# Substitutions in a minibinder against the mRNA interferase HigB

The target was HigB from Acidobacteriaceae, a member of a family of bacterial toxins that cleave mRNA. Its binding site comprised a set of strands bearing hydrophobic and basic side chains, together with adjoining loops and helices.

Target sequence: MRVIARGTLNDFVKSRVPKAQQKIVKDHLDAWYAEAEKAAWKTSAELKAQYSSASIISAERVVFNIKGNDYRLVVAINYSFGILLIKWLGTHEEYDKIDVKEVAYDENRYANSSDKK

Starting binder, a helical protein of 81 residues: SFRRRFRRFKRGMRRLVRRYAREGNKEWFREDLNAAARSVRRRFSEREARFVLEEFLEILIRGNLAEKFRDVIEEFIRSAE

All structures and effects on binding were computed predictions, not measurements. Each design was compared with the parent sequence, the best one up to that point, and substitutions were carried forward only where stated.

## I73T

Binder Ile73, in helix 5, rested against Phe81 in a target loop. With threonine, the modelled interface improved, and the substitution was kept. Thr73 still touched the ring, while binder Leu57 gained contact with target Leu85, and binder Glu67 with target Ser80 and Phe81. Although some other packing was lost, the smaller side chain may have let the helices settle more favorably.

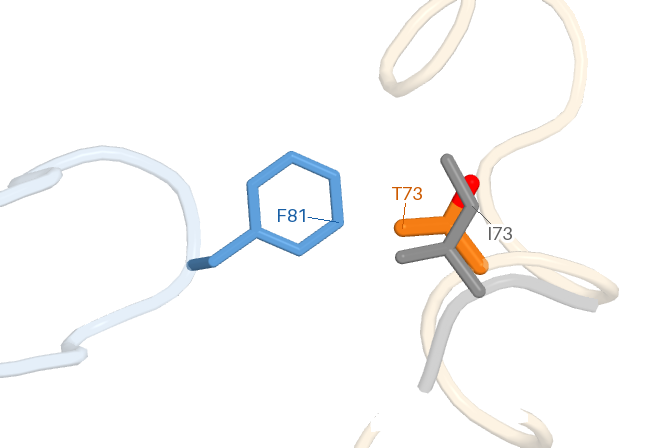
I73T beside target Phe81, with the old side chain in gray, the new one in orange and target residues in blue. Here and below, any dashes link polar atoms that lie close in one sampled model; the description keeps to bonds found in a majority of the models.

## F51Y

In helix 3, binder Phe51 lay against target Ala104, Tyr105 and Tyr110. Tyrosine left predicted binding essentially unchanged. It formed a hydrogen bond to the Tyr105 backbone but lost Ala104, possibly an even trade.

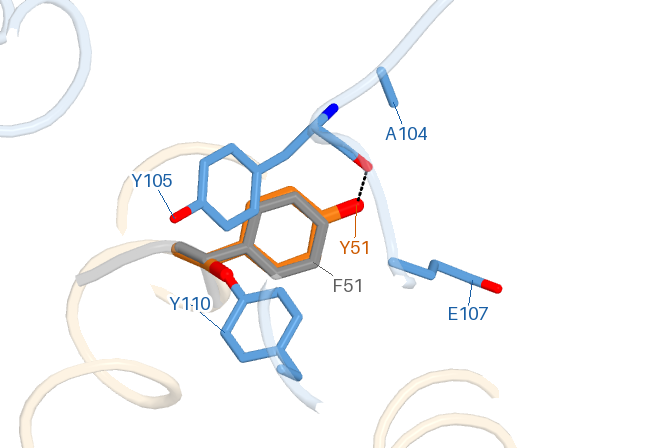
F51Y with target Ala104, Tyr105, Glu107 and Tyr110.

## I61Q and E74K

Binder Ile61 (helix 3) made a backbone hydrogen bond to target Asn78, while Glu74 (helix 5) formed a salt bridge with target Arg2 and touched Phe81. The calculation strongly disfavored this design. No reliable binding arrangement emerged, so the contacts offered no explanation. Added polarity near a hydrophobic surface and repulsion from Arg2 were both plausible causes.

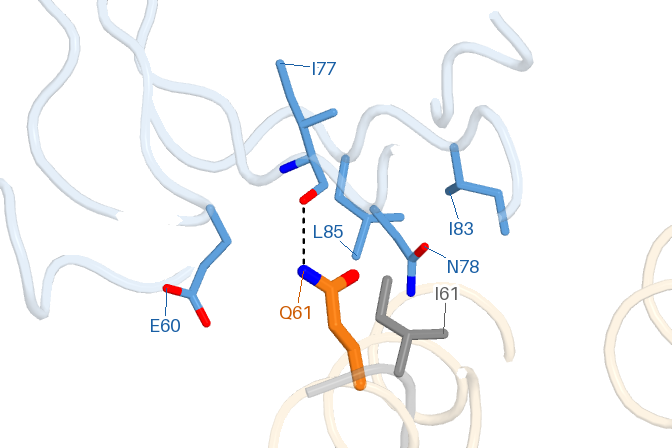
I61Q with target Glu60, Asn78, Ile83 and Leu85.

## F51L and I61L

Leucine replaced both binder Phe51, which contacted target Ala104, Tyr105 and Tyr110, and binder Ile61, beside target Asn78. The design was superior by the score and became the parent sequence. Leu51 met target Thr8 and Tyr105. Leu61 kept the backbone hydrogen bond and added packing against target Asn78, Phe81 and Ile83. A better hydrophobic fit was a likely reason, though neither substitution was tested alone.

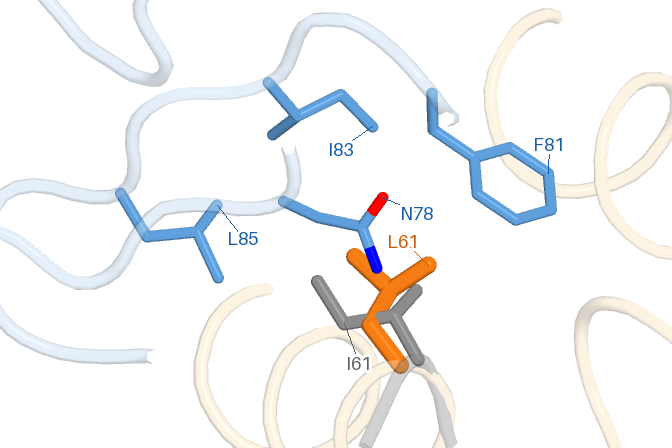
I61L among target Asn78, Phe81, Ile83 and Leu85.

## T73K

Binder Thr73, in contact with target Phe81, became lysine. This was predicted to weaken binding greatly. The binder could no longer be placed with confidence, suggesting that a long, charged side chain fitted poorly beside the ring.

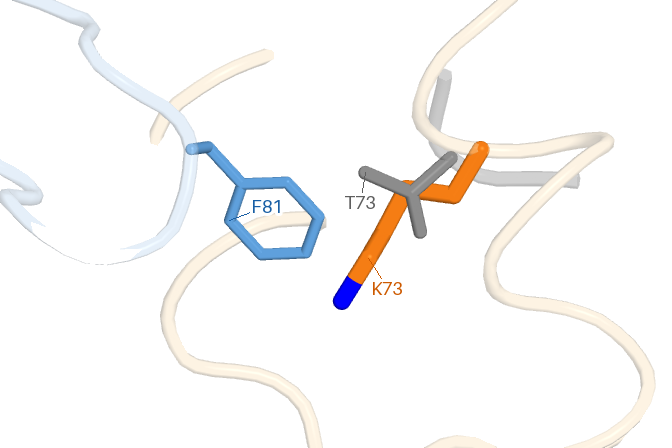
T73K next to target Phe81.

## E74D

Binder Glu74, which paired with target Arg2 and touched Phe81, was shortened by one methylene group. The modelled interface deteriorated. Asp74 retained the Phe81 contact but lost the salt bridge, so reach apparently mattered even with the charge preserved.

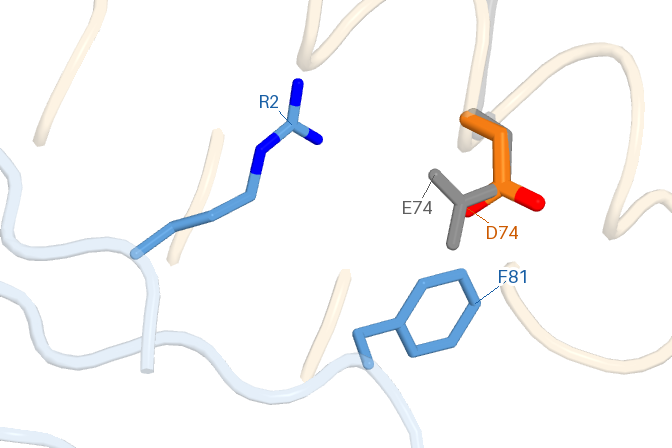
E74D with target Arg2 and Phe81.

## E55L

Binder Glu55, in helix 3, formed a salt bridge with Lys87 on a target strand. Leucine was expected to reduce affinity sharply. It only grazed Lys87 and Tyr105, and neighboring helix 3 residues lost packing too. Leaving the target lysine without this acidic partner probably accounted for much of the cost.

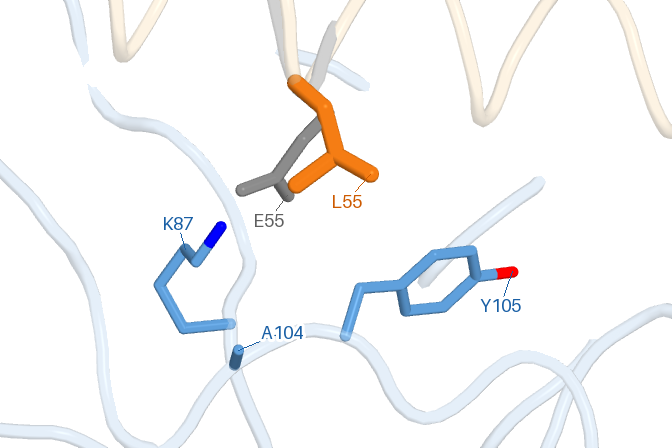
E55L with target Lys87, Ala104 and Tyr105.

## R62M

Binder Arg62, in helix 3, sat near the like charge of target Arg61, but also paired with Glu102 and hydrogen-bonded to the Lys101 backbone. The methionine design was inferior by the score. Met62 touched only target Glu60, implying that the lost polar interactions outweighed any relief from repulsion.

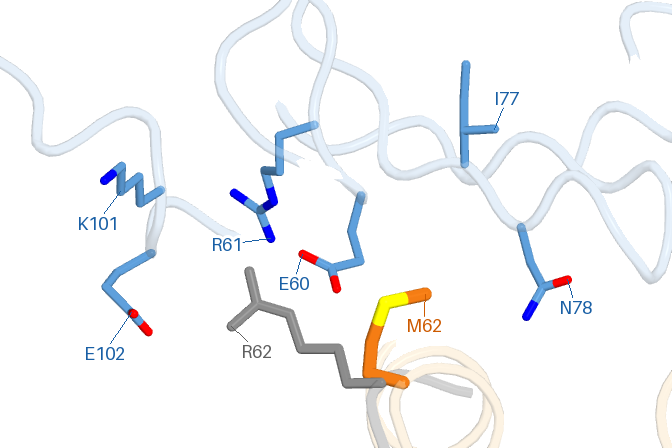
R62M with target Glu60, Arg61, Lys101 and Glu102.

## R50Y and E67I

Binder Arg50 (helix 3) touched target Gly7 and paired with Asp11, while Glu67 (helix 4) hydrogen-bonded to target Ser80 and contacted Phe81. Together the substitutions were predicted to weaken binding markedly. Tyr50 lay against target Ala5 and Gly7, and Ile67 against Ser80. Both polar links vanished, as did the salt bridge from binder Glu55 to target Lys87, and any of these losses could have contributed.

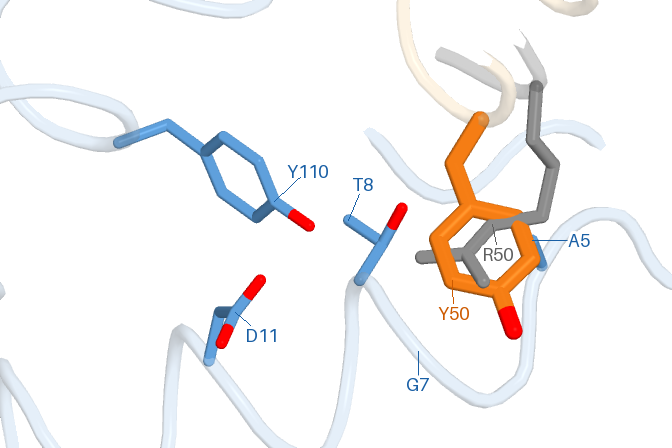
R50Y with target Ala5, Gly7, Thr8 and Asp11.

## L57K and E74Q

Binder Leu57, in helix 3, packed against target Leu85, and binder Glu74 engaged target Arg2 and Phe81. The modelled interface deteriorated severely. Both new residues kept their packing partners, but the Arg2 salt bridge was gone, and binder Glu54 lost target Ile4 and Thr8. The cause may have been a charge beside hydrophobic Leu85, the missing ion pair, or both.

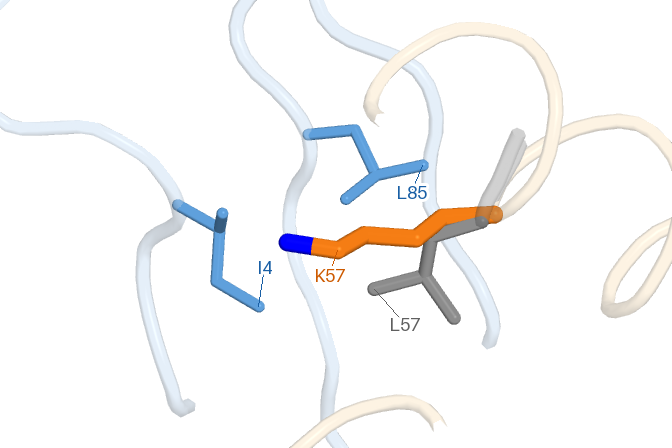
L57K with target Ile4 and Leu85.

## I77G

In helix 5, binder Ile77 contacted target Arg2, Phe81 and Ile83. Glycine was heavily disfavored by the calculation. It scarcely reached target Arg2 and Ile4, and binder Glu74 lost its salt bridge. Removing the side chain probably left a gap and may also have loosened the helix.

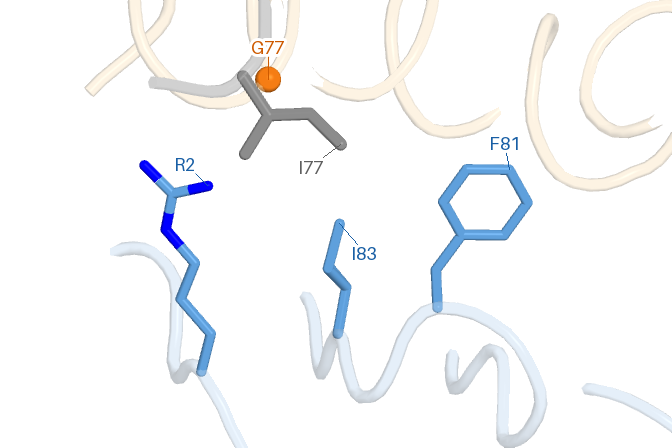
I77G with target Arg2, Phe81 and Ile83.

## R70Q

Binder Arg70, in helix 5, hydrogen-bonded to the side chain and backbone of target Ser80 and touched Phe81. The calculation rated glutamine about equal. Gln70 kept only the ring contact, while binder helix 1 gained contacts with target Glu107 and Asn108. The Ser80 bonds thus seemed either dispensable or compensated.

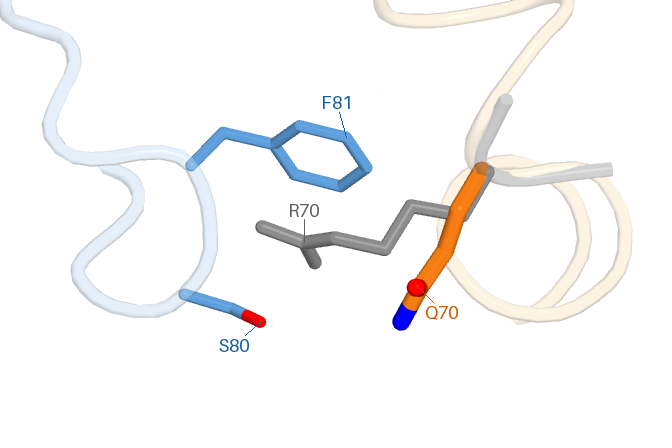
R70Q with target Ser80 and Phe81.

## K10A

Binder Lys10, in helix 1, had no persistent contact with the target. Alanine was expected to enhance affinity and entered the parent sequence. Ala10 had no stable partner either, but binder Phe6, Leu51 and Arg62 gained packing against target Ala104, Tyr110 and Glu60, respectively, while contacts including those to target Thr8 were lost. The effect was presumably indirect, perhaps reflecting alanine's preference for helices.

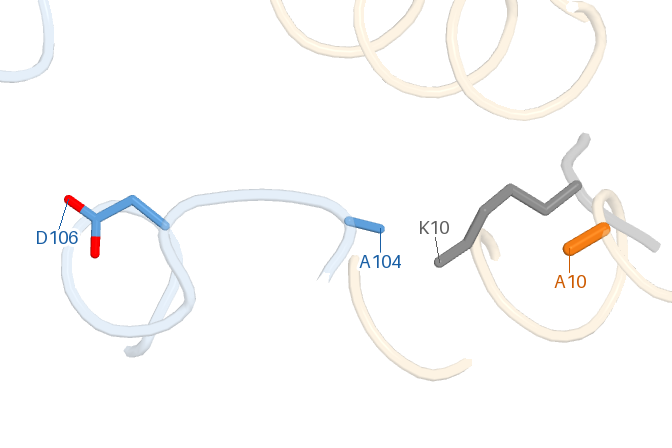
K10A with target Ala104 and Asp106.

## L51Y and A66L

Binder Leu51 lay against target Tyr105 and Tyr110, and Ala66 (helix 4) against target Phe81. By the score, the design was far inferior. Tyr51 bonded to the Tyr105 backbone and exchanged Tyr110 for target Glu107, Leu66 stayed on Phe81, and binder Phe2 and Phe6 lost packing. Because tyrosine had earlier matched phenylalanine at position 51, crowding by Leu66 was a reasonable but unproven explanation.

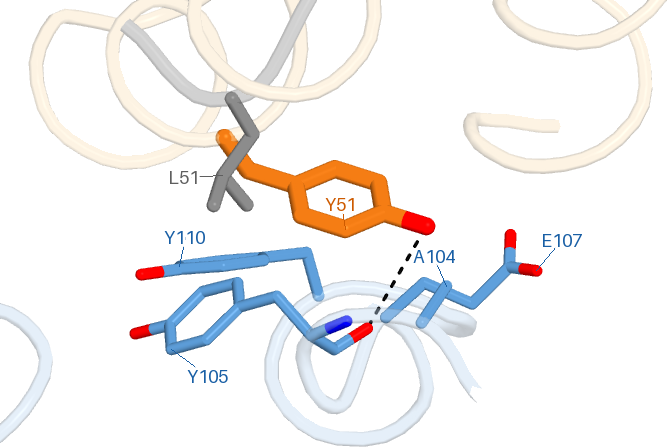
L51Y with target Ala104, Tyr105, Glu107 and Tyr110.

## R3K and R47K

Binder Arg3 (helix 1) only brushed target Tyr105 and Glu107, and Arg47 (helix 3) sat near target Arg109. Predicted affinity hardly moved with the two lysines. Lys3 formed a salt bridge with Glu107, while Lys47 remained beside a like charge. Conserving both charges may explain the similar result.

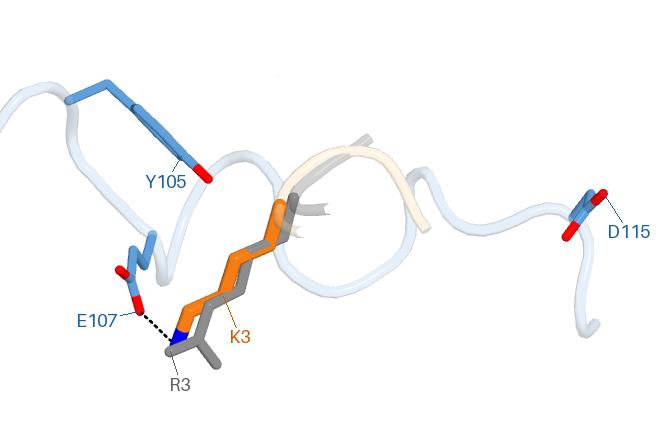
R3K with target Tyr105, Glu107 and Asp115.

## S1T

The binder's N-terminal Ser1 touched and hydrogen-bonded to target Asp115. Threonine was neither favored nor disfavored by the calculation. Thr1 held no lasting contact, which suggested that the terminal hydrogen bond contributed little.

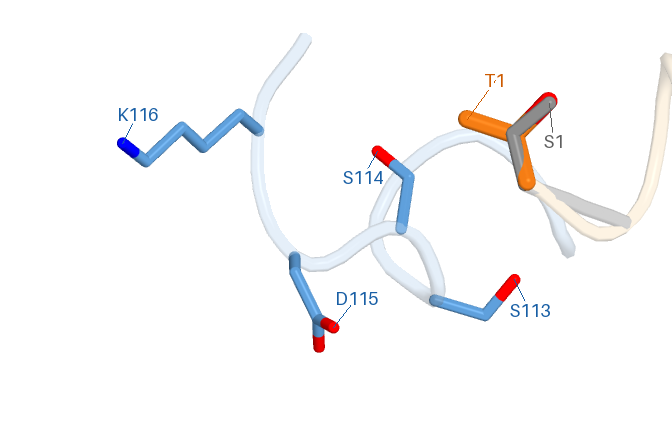
S1T with target Ser113, Ser114, Asp115 and Lys116.

## L57E and I77Y

Binder Leu57 contacted target Leu85, and binder Ile77 met target Arg2, Phe81 and Ile83. A large reduction in affinity was expected for the pair. The model yielded no dependable complex to inspect. A carboxylate facing hydrophobic residues or an oversized ring at position 77 could have been responsible.

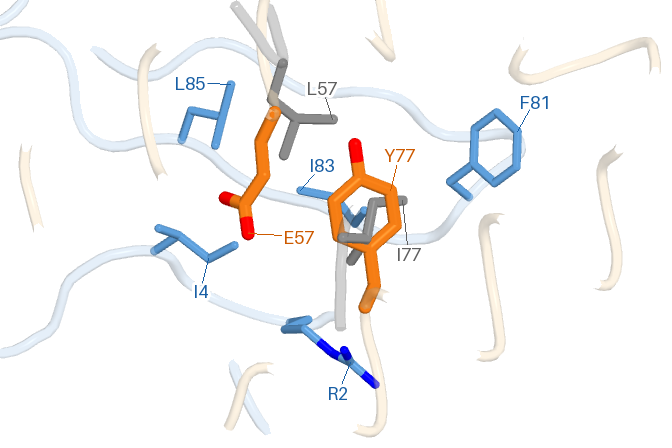
I77Y and L57E with target Arg2, Ile4, Phe81, Ile83 and Leu85.

## S1N and A66L

Binder Ser1 bonded to target Asp115, and binder Ala66 touched target Phe81. This design was predicted to weaken binding substantially. Asn1 lost the terminal contact, and although Leu66 stayed on Phe81, neighboring binder Glu67 came off the ring. Since S1T had shed the Asp115 bond without cost, suspicion again fell on the bulk of Leu66, which was never tested alone.

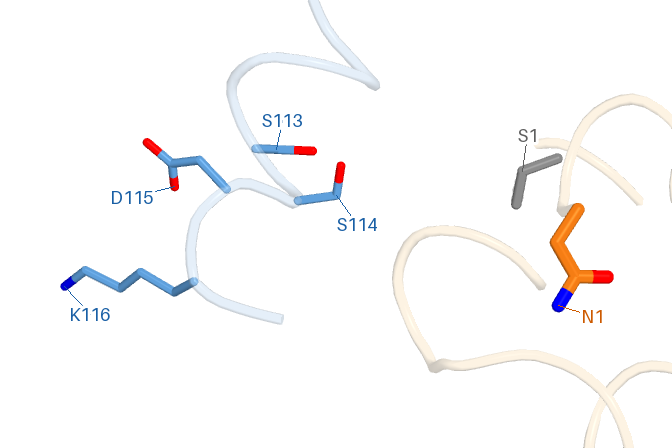
S1N with target Ser113, Ser114, Asp115 and Lys116.

## S1Y and E48W

Aromatic residues replaced binder Ser1, the partner of target Asp115, and binder Glu48 (helix 3), which lay against target Tyr110. The modelled interface deteriorated greatly. Tyr1 merely skimmed target Glu107, and Trp48 remained on Tyr110. The contacts did not explain a change this large.

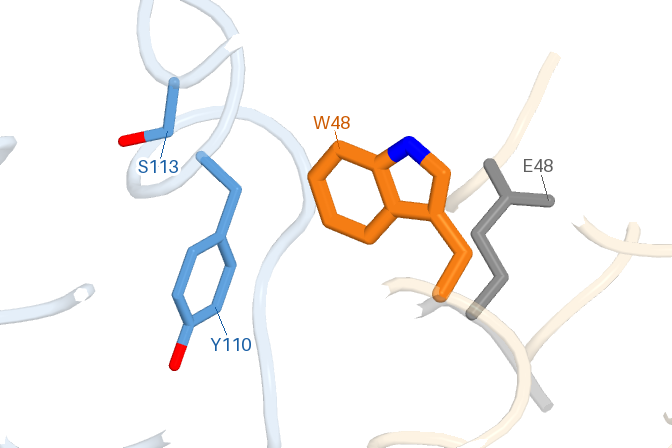
E48W with target Tyr110 and Ser113.

## Final design and preferences of the target

The best design carried K10A, F51L, I61L and I73T. It was far superior to the starting binder by the score, and its interface was predicted with confidence.

Final sequence: SFRRRFRRFARGMRRLVRRYAREGNKEWFREDLNAAARSVRRRFSEREARLVLEEFLEILLRGNLAEKFRDVTEEFIRSAE

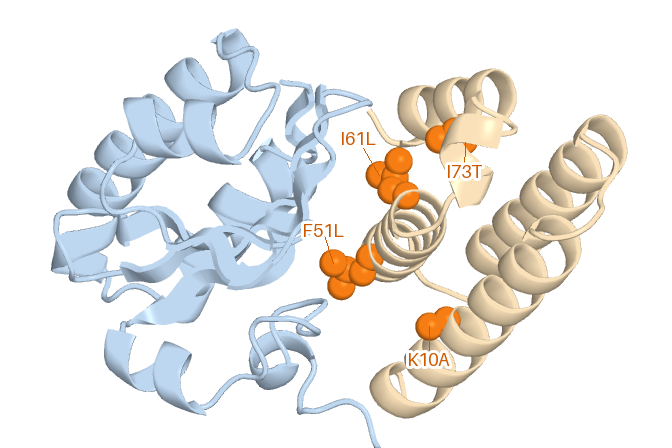
The final complex, with the target in pale blue, the binder in pale orange and side chains that differ from the start as orange spheres.

The predictions favored a binder that covered the target's hydrophobic Phe81, Ile83 and Leu85 with aliphatic side chains, here Leu57, Leu61 and Ile77. Small binder residues, Thr73 and probably Ala66, suited the space around Phe81. At binder position 51, leucine served against target Tyr105 and Tyr110.

Around this core, the calculation favored complementary charges. Binder Glu55 paired with target Lys87, and position 74 needed the length of glutamate to reach target Arg2. Binder Arg62 was preferred to methionine near target Glu102. Binder Arg50 paired with target Asp11, and binder Glu58 with target Arg61 and Lys87, though neither contribution was isolated. Alanine was favored over lysine at binder position 10, and mild substitutions at 1, 3, 47 and 70 made little difference.

The predictions argued against lysine at binder position 73, glycine at 77, and breaking the salt bridges at 55, 62 or 74. Less certainly, because the evidence came from paired substitutions, they also disfavored charge at 57, a polar side chain at 61, added bulk at 48 or 66, and loss of the polar contacts at 50 and 67.